# Shaping a minibinder against a VRR-NUC domain-containing protein

The starting design is a 65-residue minibinder that lays two helices and their connecting loop against a VRR-NUC domain-containing protein. All structures and binding effects here come from computation, and none has been checked by experiment.

Target sequence: MPRKDPFAVANAIRESKVEKGICEFAEYYGWMQFKVVSPAFNGMPDRGFVRKTGDKSEFILAEIKQLGKKPTTLQAIRARELAKHGVEVHWFDSVEAAKDVFRR

Starting binder: SEEEEEIEQLELQVEVFRRLMKRFAGADGSSPTARFIRSIVRSKYLQYETQLKKKKKKKKKKKKQ

Folding the sequences together gives this model.
Amino acid sequence: MPRKDPFAVANAIRESKVEKGICEFAEYYGWMQFKVVSPAFNGMPDRGFVRKTGDKSEFILAEIKQLGKKPTTLQAIRARELAKHGVEVHWFDSVEAAKDVFRR
Amino acid sequence: SEEEEEIEQLELQVEVFRRLMKRFAGADGSSPTARFIRSIVRSKYLQYETQLKKKKKKKKKKKKQ
């Protein structure tokens, strides 16, 4: 059986807990979440959040990052282009970082 | 009921993505980023619409029995 790297396991557990917490917090405030599946457009976020607010439908793209990790240059370029189309992009490395985004 | 709650959730999902398709159907349709956005939204709309139709068909069949 392959031996698990204890640092990789710990990082995977933390990311899973952060992801779960963010999704639960977002759902509490009425957001629906989904994975962005294909196309593989380099630098695009891999998770979407949508919410109906009266007659408006809100759409946010996000990626959960390891603690302290910053977006790559390509990710920042993609986020700027998405913002021109009115789509917010967020990179979260903690549940706390996400609270003000979804509590709106 | 559980089945009714699932249908209601799917109806909400379909409606949200229908509105997003309308929002992003604007005049600037040619950029790769605009195409990416519309592709995601359309894909999710079709996914949930198909699931909704399937669930409604099953409910109708059970009701007839």

Helix 1 crosses the target's strands, with binder Val16, Phe17, Leu20 and Phe24 covering a hydrophobic patch formed by target Met32, Phe34, Val50, Phe59 and Val87. In helix 2, binder Thr33 and Ile37 meet the target helix carrying Leu82 and His85, while binder Phe36 reaches target Val36, Phe41 and Met44. From the loop, binder Ser31 hydrogen-bonds to target His85.

Each mutant is compared with the template, the best design so far, and its swaps carry forward only if it becomes the new template. Swaps always name binder residues.

## Helix 2 and the loop before it

The first mutant combines Thr33Arg, Ala34Asn and Ile37Met, and the predicted effect is strongly negative. It has no reliable modeled placement, so its contacts cannot be read. In the template, Thr33 and Ile37 sit against target Leu82 and His85, and Ala34 grazes that histidine. Longer side chains may not fit so close to the target helix.

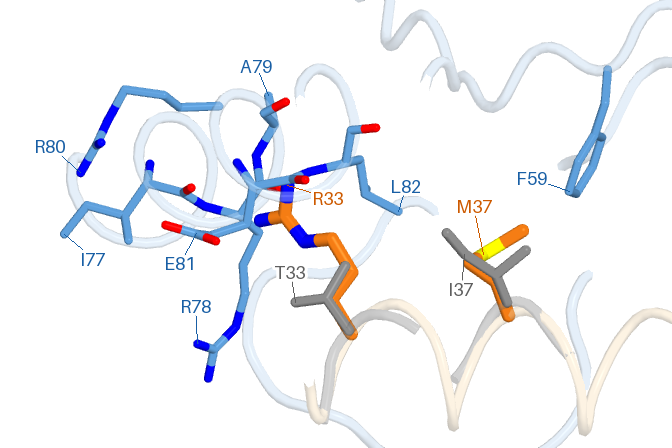
Thr33Arg and Ile37Met on the template's pose near target Arg78, Glu81 and Leu82, with old side chains gray, new ones orange and target residues blue. Dashes in these pictures mark polar contacts in a single prediction; some don't hold up in repeat predictions, and the text doesn't count them.

Ser31Asn, Thr33Arg and Ile40Met together have a large negative predicted effect. Asn31 hydrogen-bonds to target Glu81 instead of His85, and Met40 adds contact with target Phe59. Arg33 leaves the threonine's site and lies against target Arg78, bringing like charges together, while binder Ile37 loses target His85 and Val87. Repulsion and disturbed packing are plausible causes, though no swap is isolated.

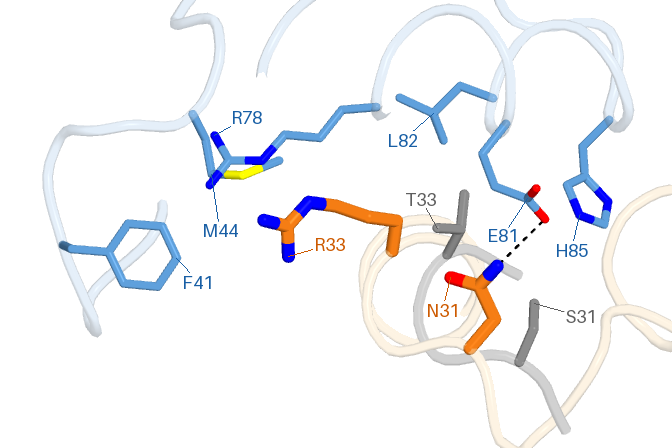
Thr33Arg and Ser31Asn near target Arg78, Glu81, Leu82 and His85.

With Ala27Leu and Ser43Arg, the predicted effect is positive, and this mutant becomes the template. Neither original residue holds a steady target contact. Leu27 now reaches from the loop to target His85, whose ring offers a flat surface for a nonpolar side chain, and Arg43 brushes target Val37. Binder Ile40 also shifts from target Phe34 to Phe59. The added coverage may help, but the two swaps share the credit.

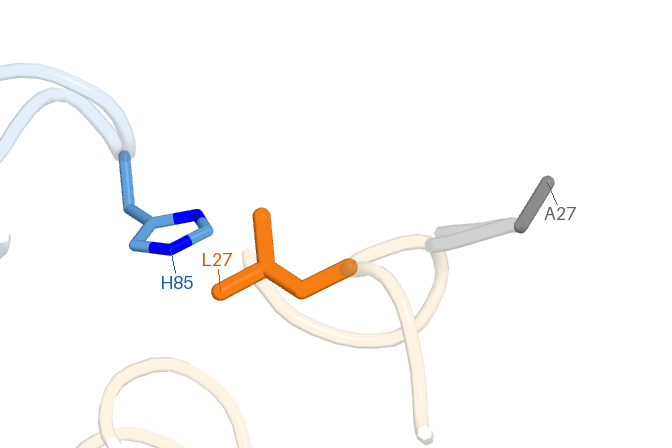
Ala27Leu beside target His85, with the old binder laid onto the new pose.

Pairing Leu27Gly with Ile40Thr is predicted to be about neutral. Gly27 gives up target His85, and binder Ser31 loses its hydrogen bond to the same residue. Thr40 touches target Phe34 in place of Val36 and Phe59. Leu27 therefore seems dispensable, at least alongside Thr40, which keeps isoleucine's branching near the backbone. The template is unchanged.

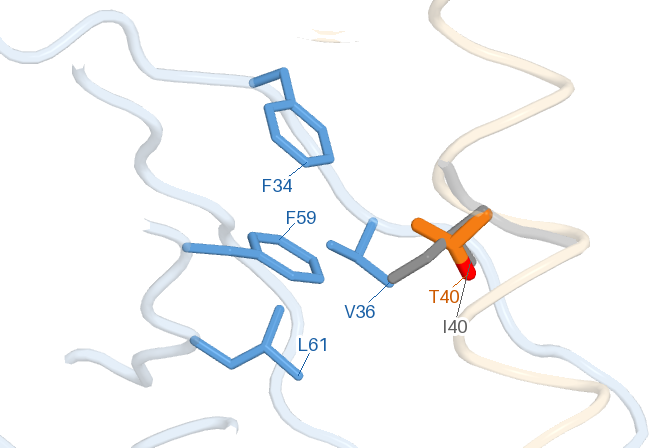
Ile40Thr among target Phe34, Val36, Phe59 and Leu61.

## The hydrophobic center and its edges

For Phe17Val with Ser31Leu, the predicted effect is negative. The Phe17 ring spans target Phe34 and Val50, whereas the shorter valine holds on to neither. Leu31 cannot make a side-chain hydrogen bond and only skims target His85, although binder Thr33 picks up a bond there. Since the previous mutant loses the Ser31 bond without evident cost, the missing ring is the likelier cause.

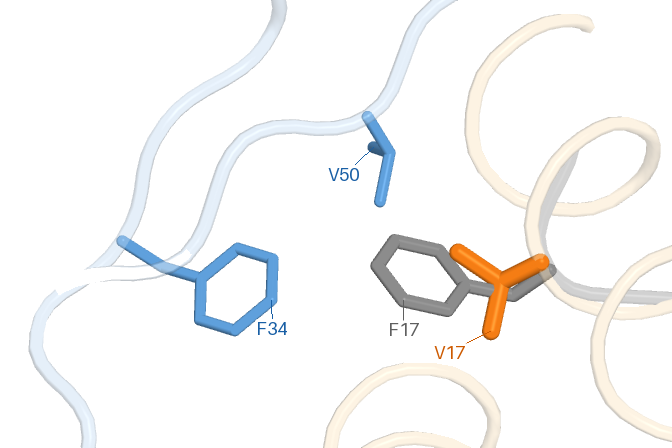
Phe17Val beside target Phe34 and Val50.

Leu12Ile, Leu27Glu and Phe36Tyr give a negative predicted effect. Ile12 loses target Lys52 and keeps only a light touch on Met32. Glu27 stays against target His85 and hydrogen-bonds to it, while the bond from binder Ser31 disappears. Tyr36 retains target Phe41 and Met44 but loses Val36, Ser38 and Leu82. Its hydroxyl may sit poorly in this largely nonpolar pocket, though the thinner packing at position 12 could also matter.

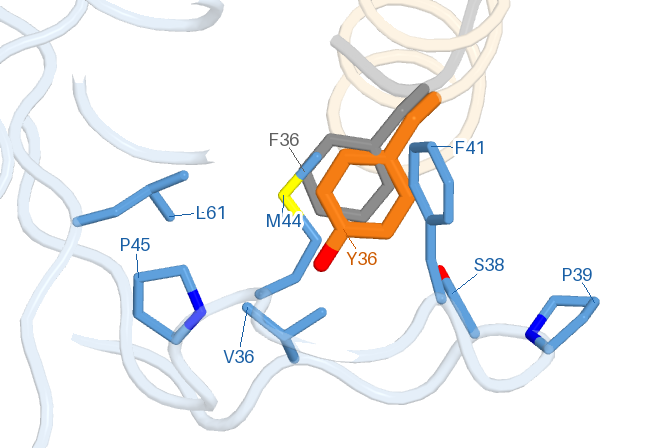
Phe36Tyr among target Val36, Ser38, Phe41 and Met44.

Next come Ile37Leu and Ile40Thr, with little net predicted effect, so the template stays. Leu37 preserves the isoleucine's contacts with target Leu82, His85 and Val87 and adds Phe59, which binder Val41 lets go. Thr40 again turns to target Phe34. Leucine matches isoleucine in size and hydrophobicity, which probably explains why it is tolerated.

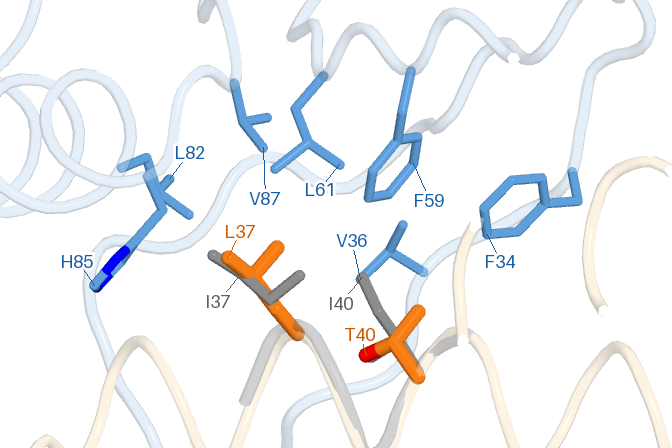
Ile37Leu and Ile40Thr near target Phe34, Phe59, Leu82, His85 and Val87.

The mutant carrying Val16Asn, Phe17Glu and Phe36Ser has a strongly negative predicted effect. Its position on the target is uncertain. In the template, Val16 and Phe17 cover target Met32, Phe34 and Val50, and Phe36 fills the pocket by target Phe41 and Met44. Polar replacements presumably remove much of the benefit of burying these surfaces, on both helices at once.

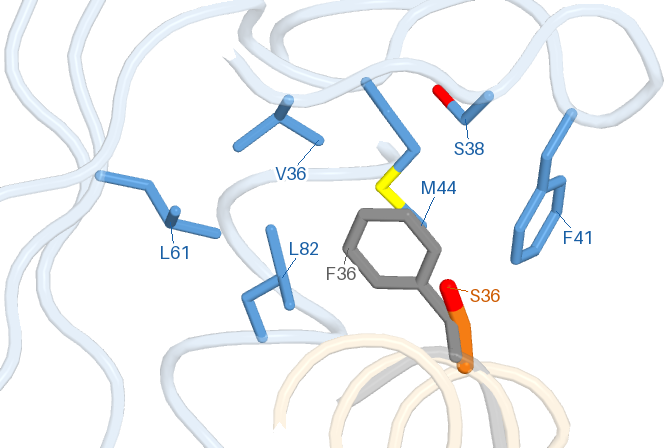
Phe36Ser on the template's pose, near target Val36, Phe41, Met44 and Leu82.

Combining Phe17Lys and Ile37Thr makes the predicted effect sharply negative, and no dependable complex emerges. Lysine would put a charge where the ring meets target Phe34 and Val50. Threonine would offer less bulk and a hydroxyl to target Leu82 and Val87. Either mismatch could be responsible.

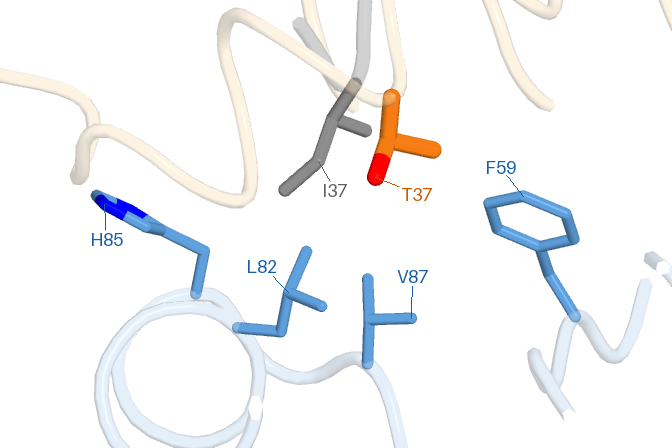
Ile37Thr on the template's pose, near target Phe59, Leu82, His85 and Val87.

Ala34Thr and Arg43Trp yield a negative predicted effect. Thr34 presses more fully against target His85 than alanine does, but binder Ser31 and Thr33 lose their contacts with that histidine, and binder Ile37 loses target Val87. Trp43 finds no steady partner, forfeiting the arginine's light contact with target Val37. The extra bulk at 34 may nudge its neighbors out of place.

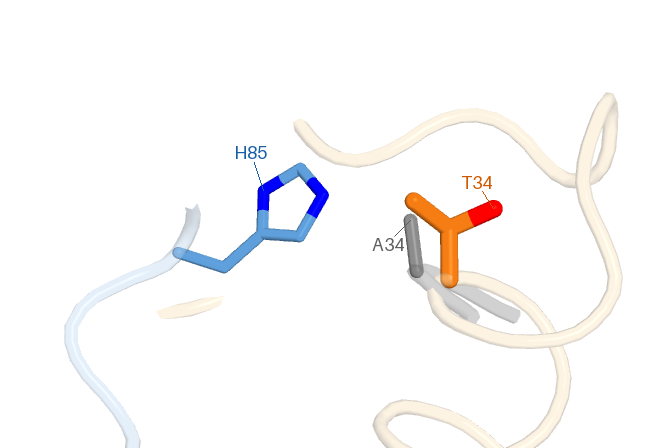
Ala34Thr beside target His85.

When Phe36Val joins Ile37Asn, the predicted effect is heavily negative. The binder cannot be placed with confidence. Valine is probably too short to reach across target Val36, Phe41 and Met44 as the ring does, and asparagine brings a polar amide to the isoleucine's site by target Leu82 and Val87.

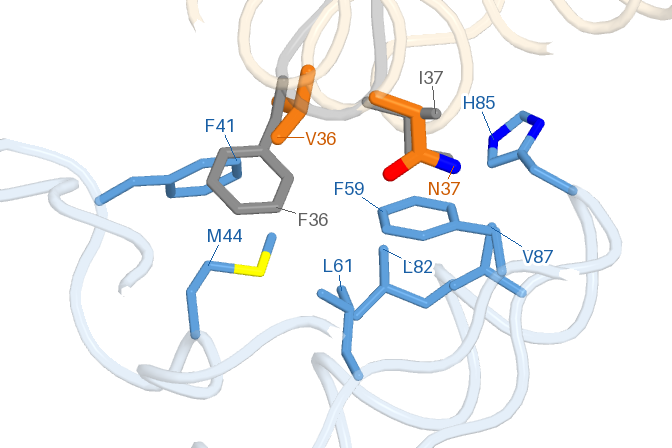
Phe36Val and Ile37Asn on the template's pose, near target Phe41, Met44, Leu82 and Val87.

## Helix 1 and the target's strands

Arg23Ile, Phe24Trp and Pro32Ala produce a large negative predicted effect, with no trustworthy binding arrangement. Isoleucine cannot reproduce the hydrogen bonds from Arg23 to the backbone of target Ser57 and Gly86. Tryptophan may be too large for the phenylalanine's place against target Phe59 and Val87. Pro32 only grazes target Phe41, but it may help start helix 2.

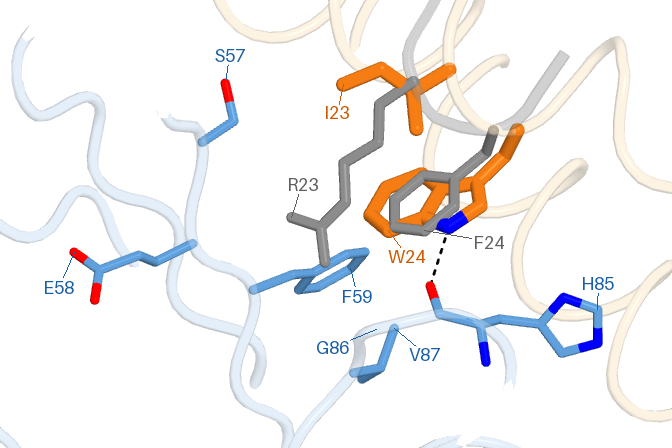
Phe24Trp and Arg23Ile near target Ser57, Phe59, Gly86 and Val87.

For Phe24Ala, Leu27Asn and Ile37Gln, the predicted effect is strongly negative. Again the mutant's placement is unresolved. Phe24 and Ile37 converge on target Val87 in the template, so removing the ring and making its partner polar probably undermines that cluster. Asn27 replaces the leucine against target His85, a contact that appears expendable in the glycine mutant.

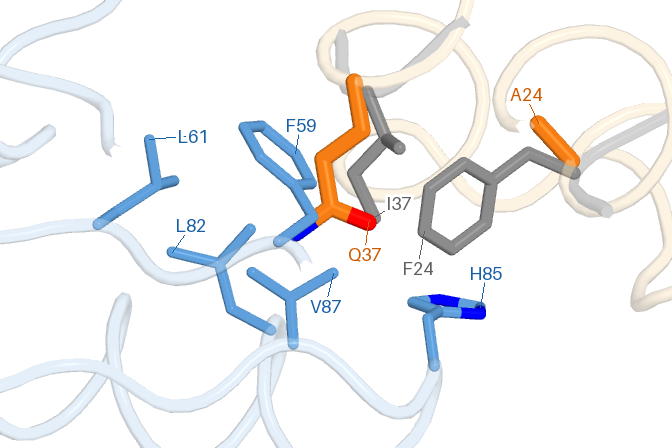
Ile37Gln and Phe24Ala on the template's pose, near target Phe59, Leu82 and Val87.

Val16Ile, Phe24Tyr and Lys44Met have a positive predicted effect, making this mutant the new template. Ile16 keeps target Val50 and Lys52 and adds Arg51, while giving up Met32 and a backbone hydrogen bond to Ser57. Tyr24 preserves the ring contacts with target Phe59 and Val87. Binder Met44 meets target Phe34 as the lysine does, but without a charge, which may suit the aromatic surface.

Elsewhere, binder Gln9 gains target Met32 and binder Ile40 gains target Leu61, while binder Leu20 and Arg23 shed some contacts. The gain cannot be assigned to any one swap.

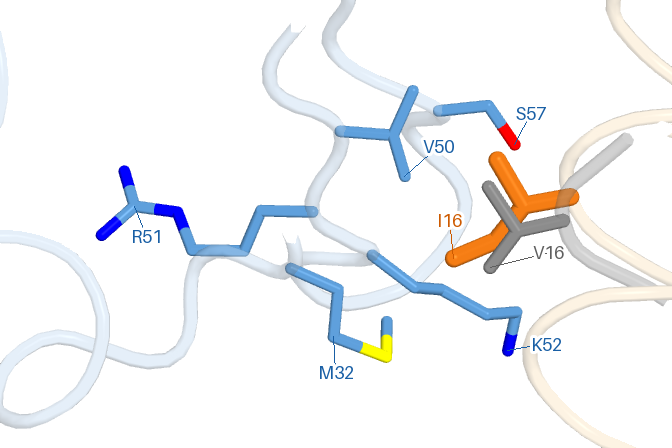
Val16Ile near target Met32, Val50, Arg51, Lys52 and Ser57.

Swapping in Arg19Lys and Tyr24Leu has a strongly negative predicted effect. Lys19 loses the arginine's hydrogen bond to the backbone of target Asp55 and sits near the like-charged target Lys52. Leu24 leaves target Phe59 and Val87 and merely brushes His85. The starting design also has a positive residue near target Lys52, so the lost ring may matter more.

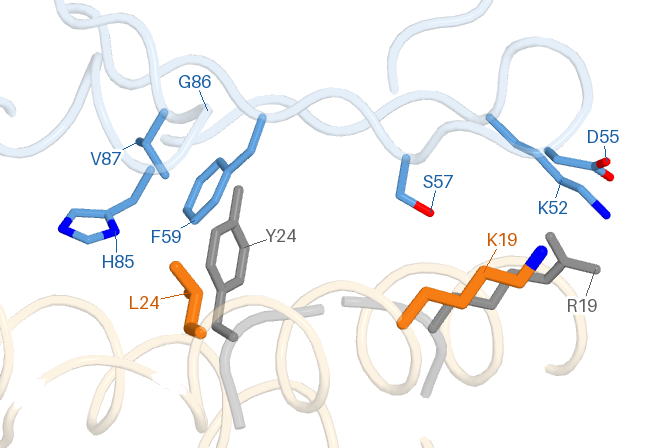
Arg19Lys and Tyr24Leu near target Lys52, Asp55, Phe59, His85 and Val87.

The predicted effect of Ile16Met with Leu20Met is large and negative. Met16 trades target Arg51 for Met32, and Met20 adds target Val50 and Ser57 to the leucine's contact with Phe59. Binder Gln9 and Leu12 lose their target contacts. These changes do not readily explain the size of the drop, though flexible methionines may cost more to hold in place than branched side chains.

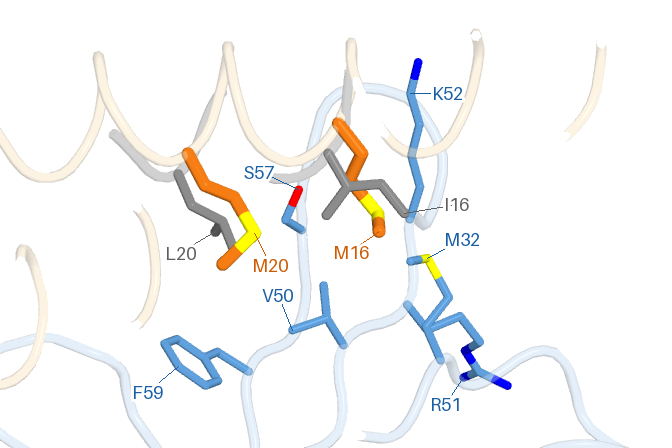
Ile16Met and Leu20Met near target Met32, Val50, Lys52, Ser57 and Phe59.

A mutant with Gln13Asn, Glu15Asp and Pro32Lys shows a strongly negative predicted effect. Asn13 still touches target Met32, and Lys32 still touches target Phe41. Asp15 forms a salt bridge with target Lys52, where the glutamate has no steady contact, but binder Arg19 loses its bond to target Asp55. The contacts offer no clear explanation. Losing the rigid proline at the start of helix 2 is one possibility.

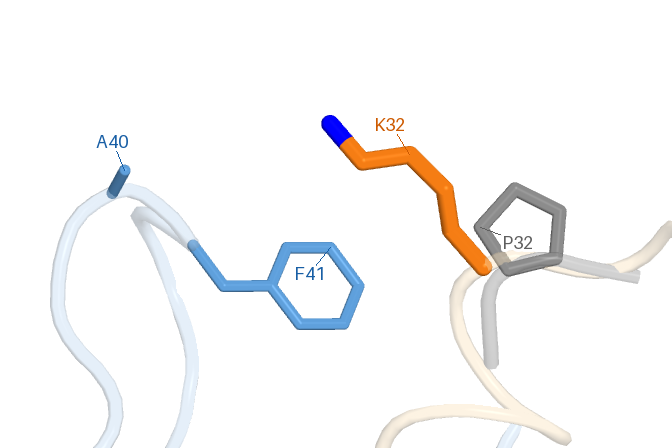
Pro32Lys beside target Ala40 and Phe41.

With Gln13Asn and Arg19Asp, the predicted effect is roughly neutral, and the template stands. Asn13 keeps target Met32. Asp19 exchanges the bond to target Asp55 for a salt bridge with Lys52 and a hydrogen bond to Ser57, and binder Glu15 also pairs with that lysine. These gains may be offset as binder Gln9 and Leu12 lose target Met32 and binder Ile40 loses target Leu61. Asn13 appears tolerable here, which points to the other swaps in the previous mutant.

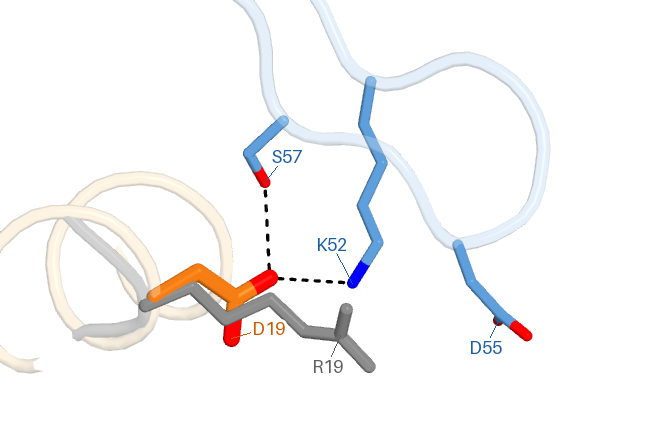
Arg19Asp near target Lys52, Asp55 and Ser57.

## The interface as a whole

The best design carries Val16Ile, Phe24Tyr, Ala27Leu, Ser43Arg and Lys44Met. Its predicted improvement over the start is large, and its interface is modeled with confidence.

Final binder: SEEEEEIEQLELQVEIFRRLMKRYAGLDGSSPTARFIRSIVRRMYLQYETQLKKKKKKKKKKKKQ

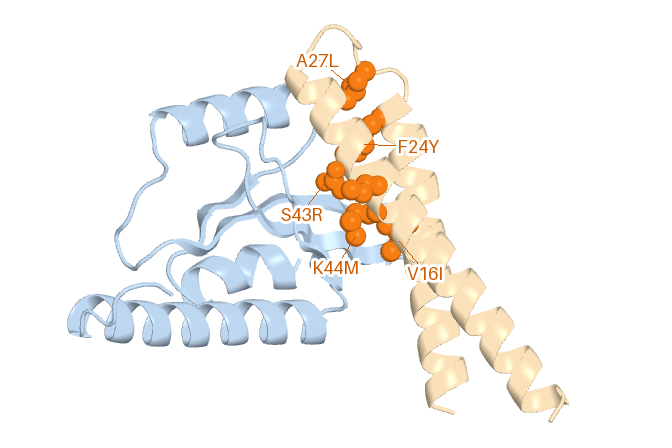
The final complex, with the target pale blue, the binder pale orange and the side chains that differ from the start shown as orange spheres.

Because every mutant combines swaps, the preferences at single positions are inferences. The predictions favor a well-fitted hydrophobic center, with phenylalanine at binder position 17 against target Phe34 and Val50, and phenylalanine at 36 by target Phe41 and Met44. Position 24 suits phenylalanine or tyrosine against target Phe59 and Val87, and position 37 suits isoleucine or leucine against target Leu82 and Val87. Branched nonpolar residues at 16 and 20 and methionine at 44 complete the favored surface.

Around that center, the predictions favor keeping binder Arg23 for hydrogen bonding to the target backbone, Pro32 at the start of helix 2, and compact Thr33 and Ala34 by target His85. Binder Arg43 bonds to the backbone of target Val37 in the final model. There is more latitude at binder positions 13, 19, 27 and 40, and salt bridges to target Lys52 bring no net predicted gain in these mutants.

The changes to avoid, according to the predictions, are shrinking the rings at binder positions 17, 24 and 36, placing strongly polar or charged residues in the hydrophobic center, pairing methionines at 16 and 20, and putting arginine at 33 next to target Arg78.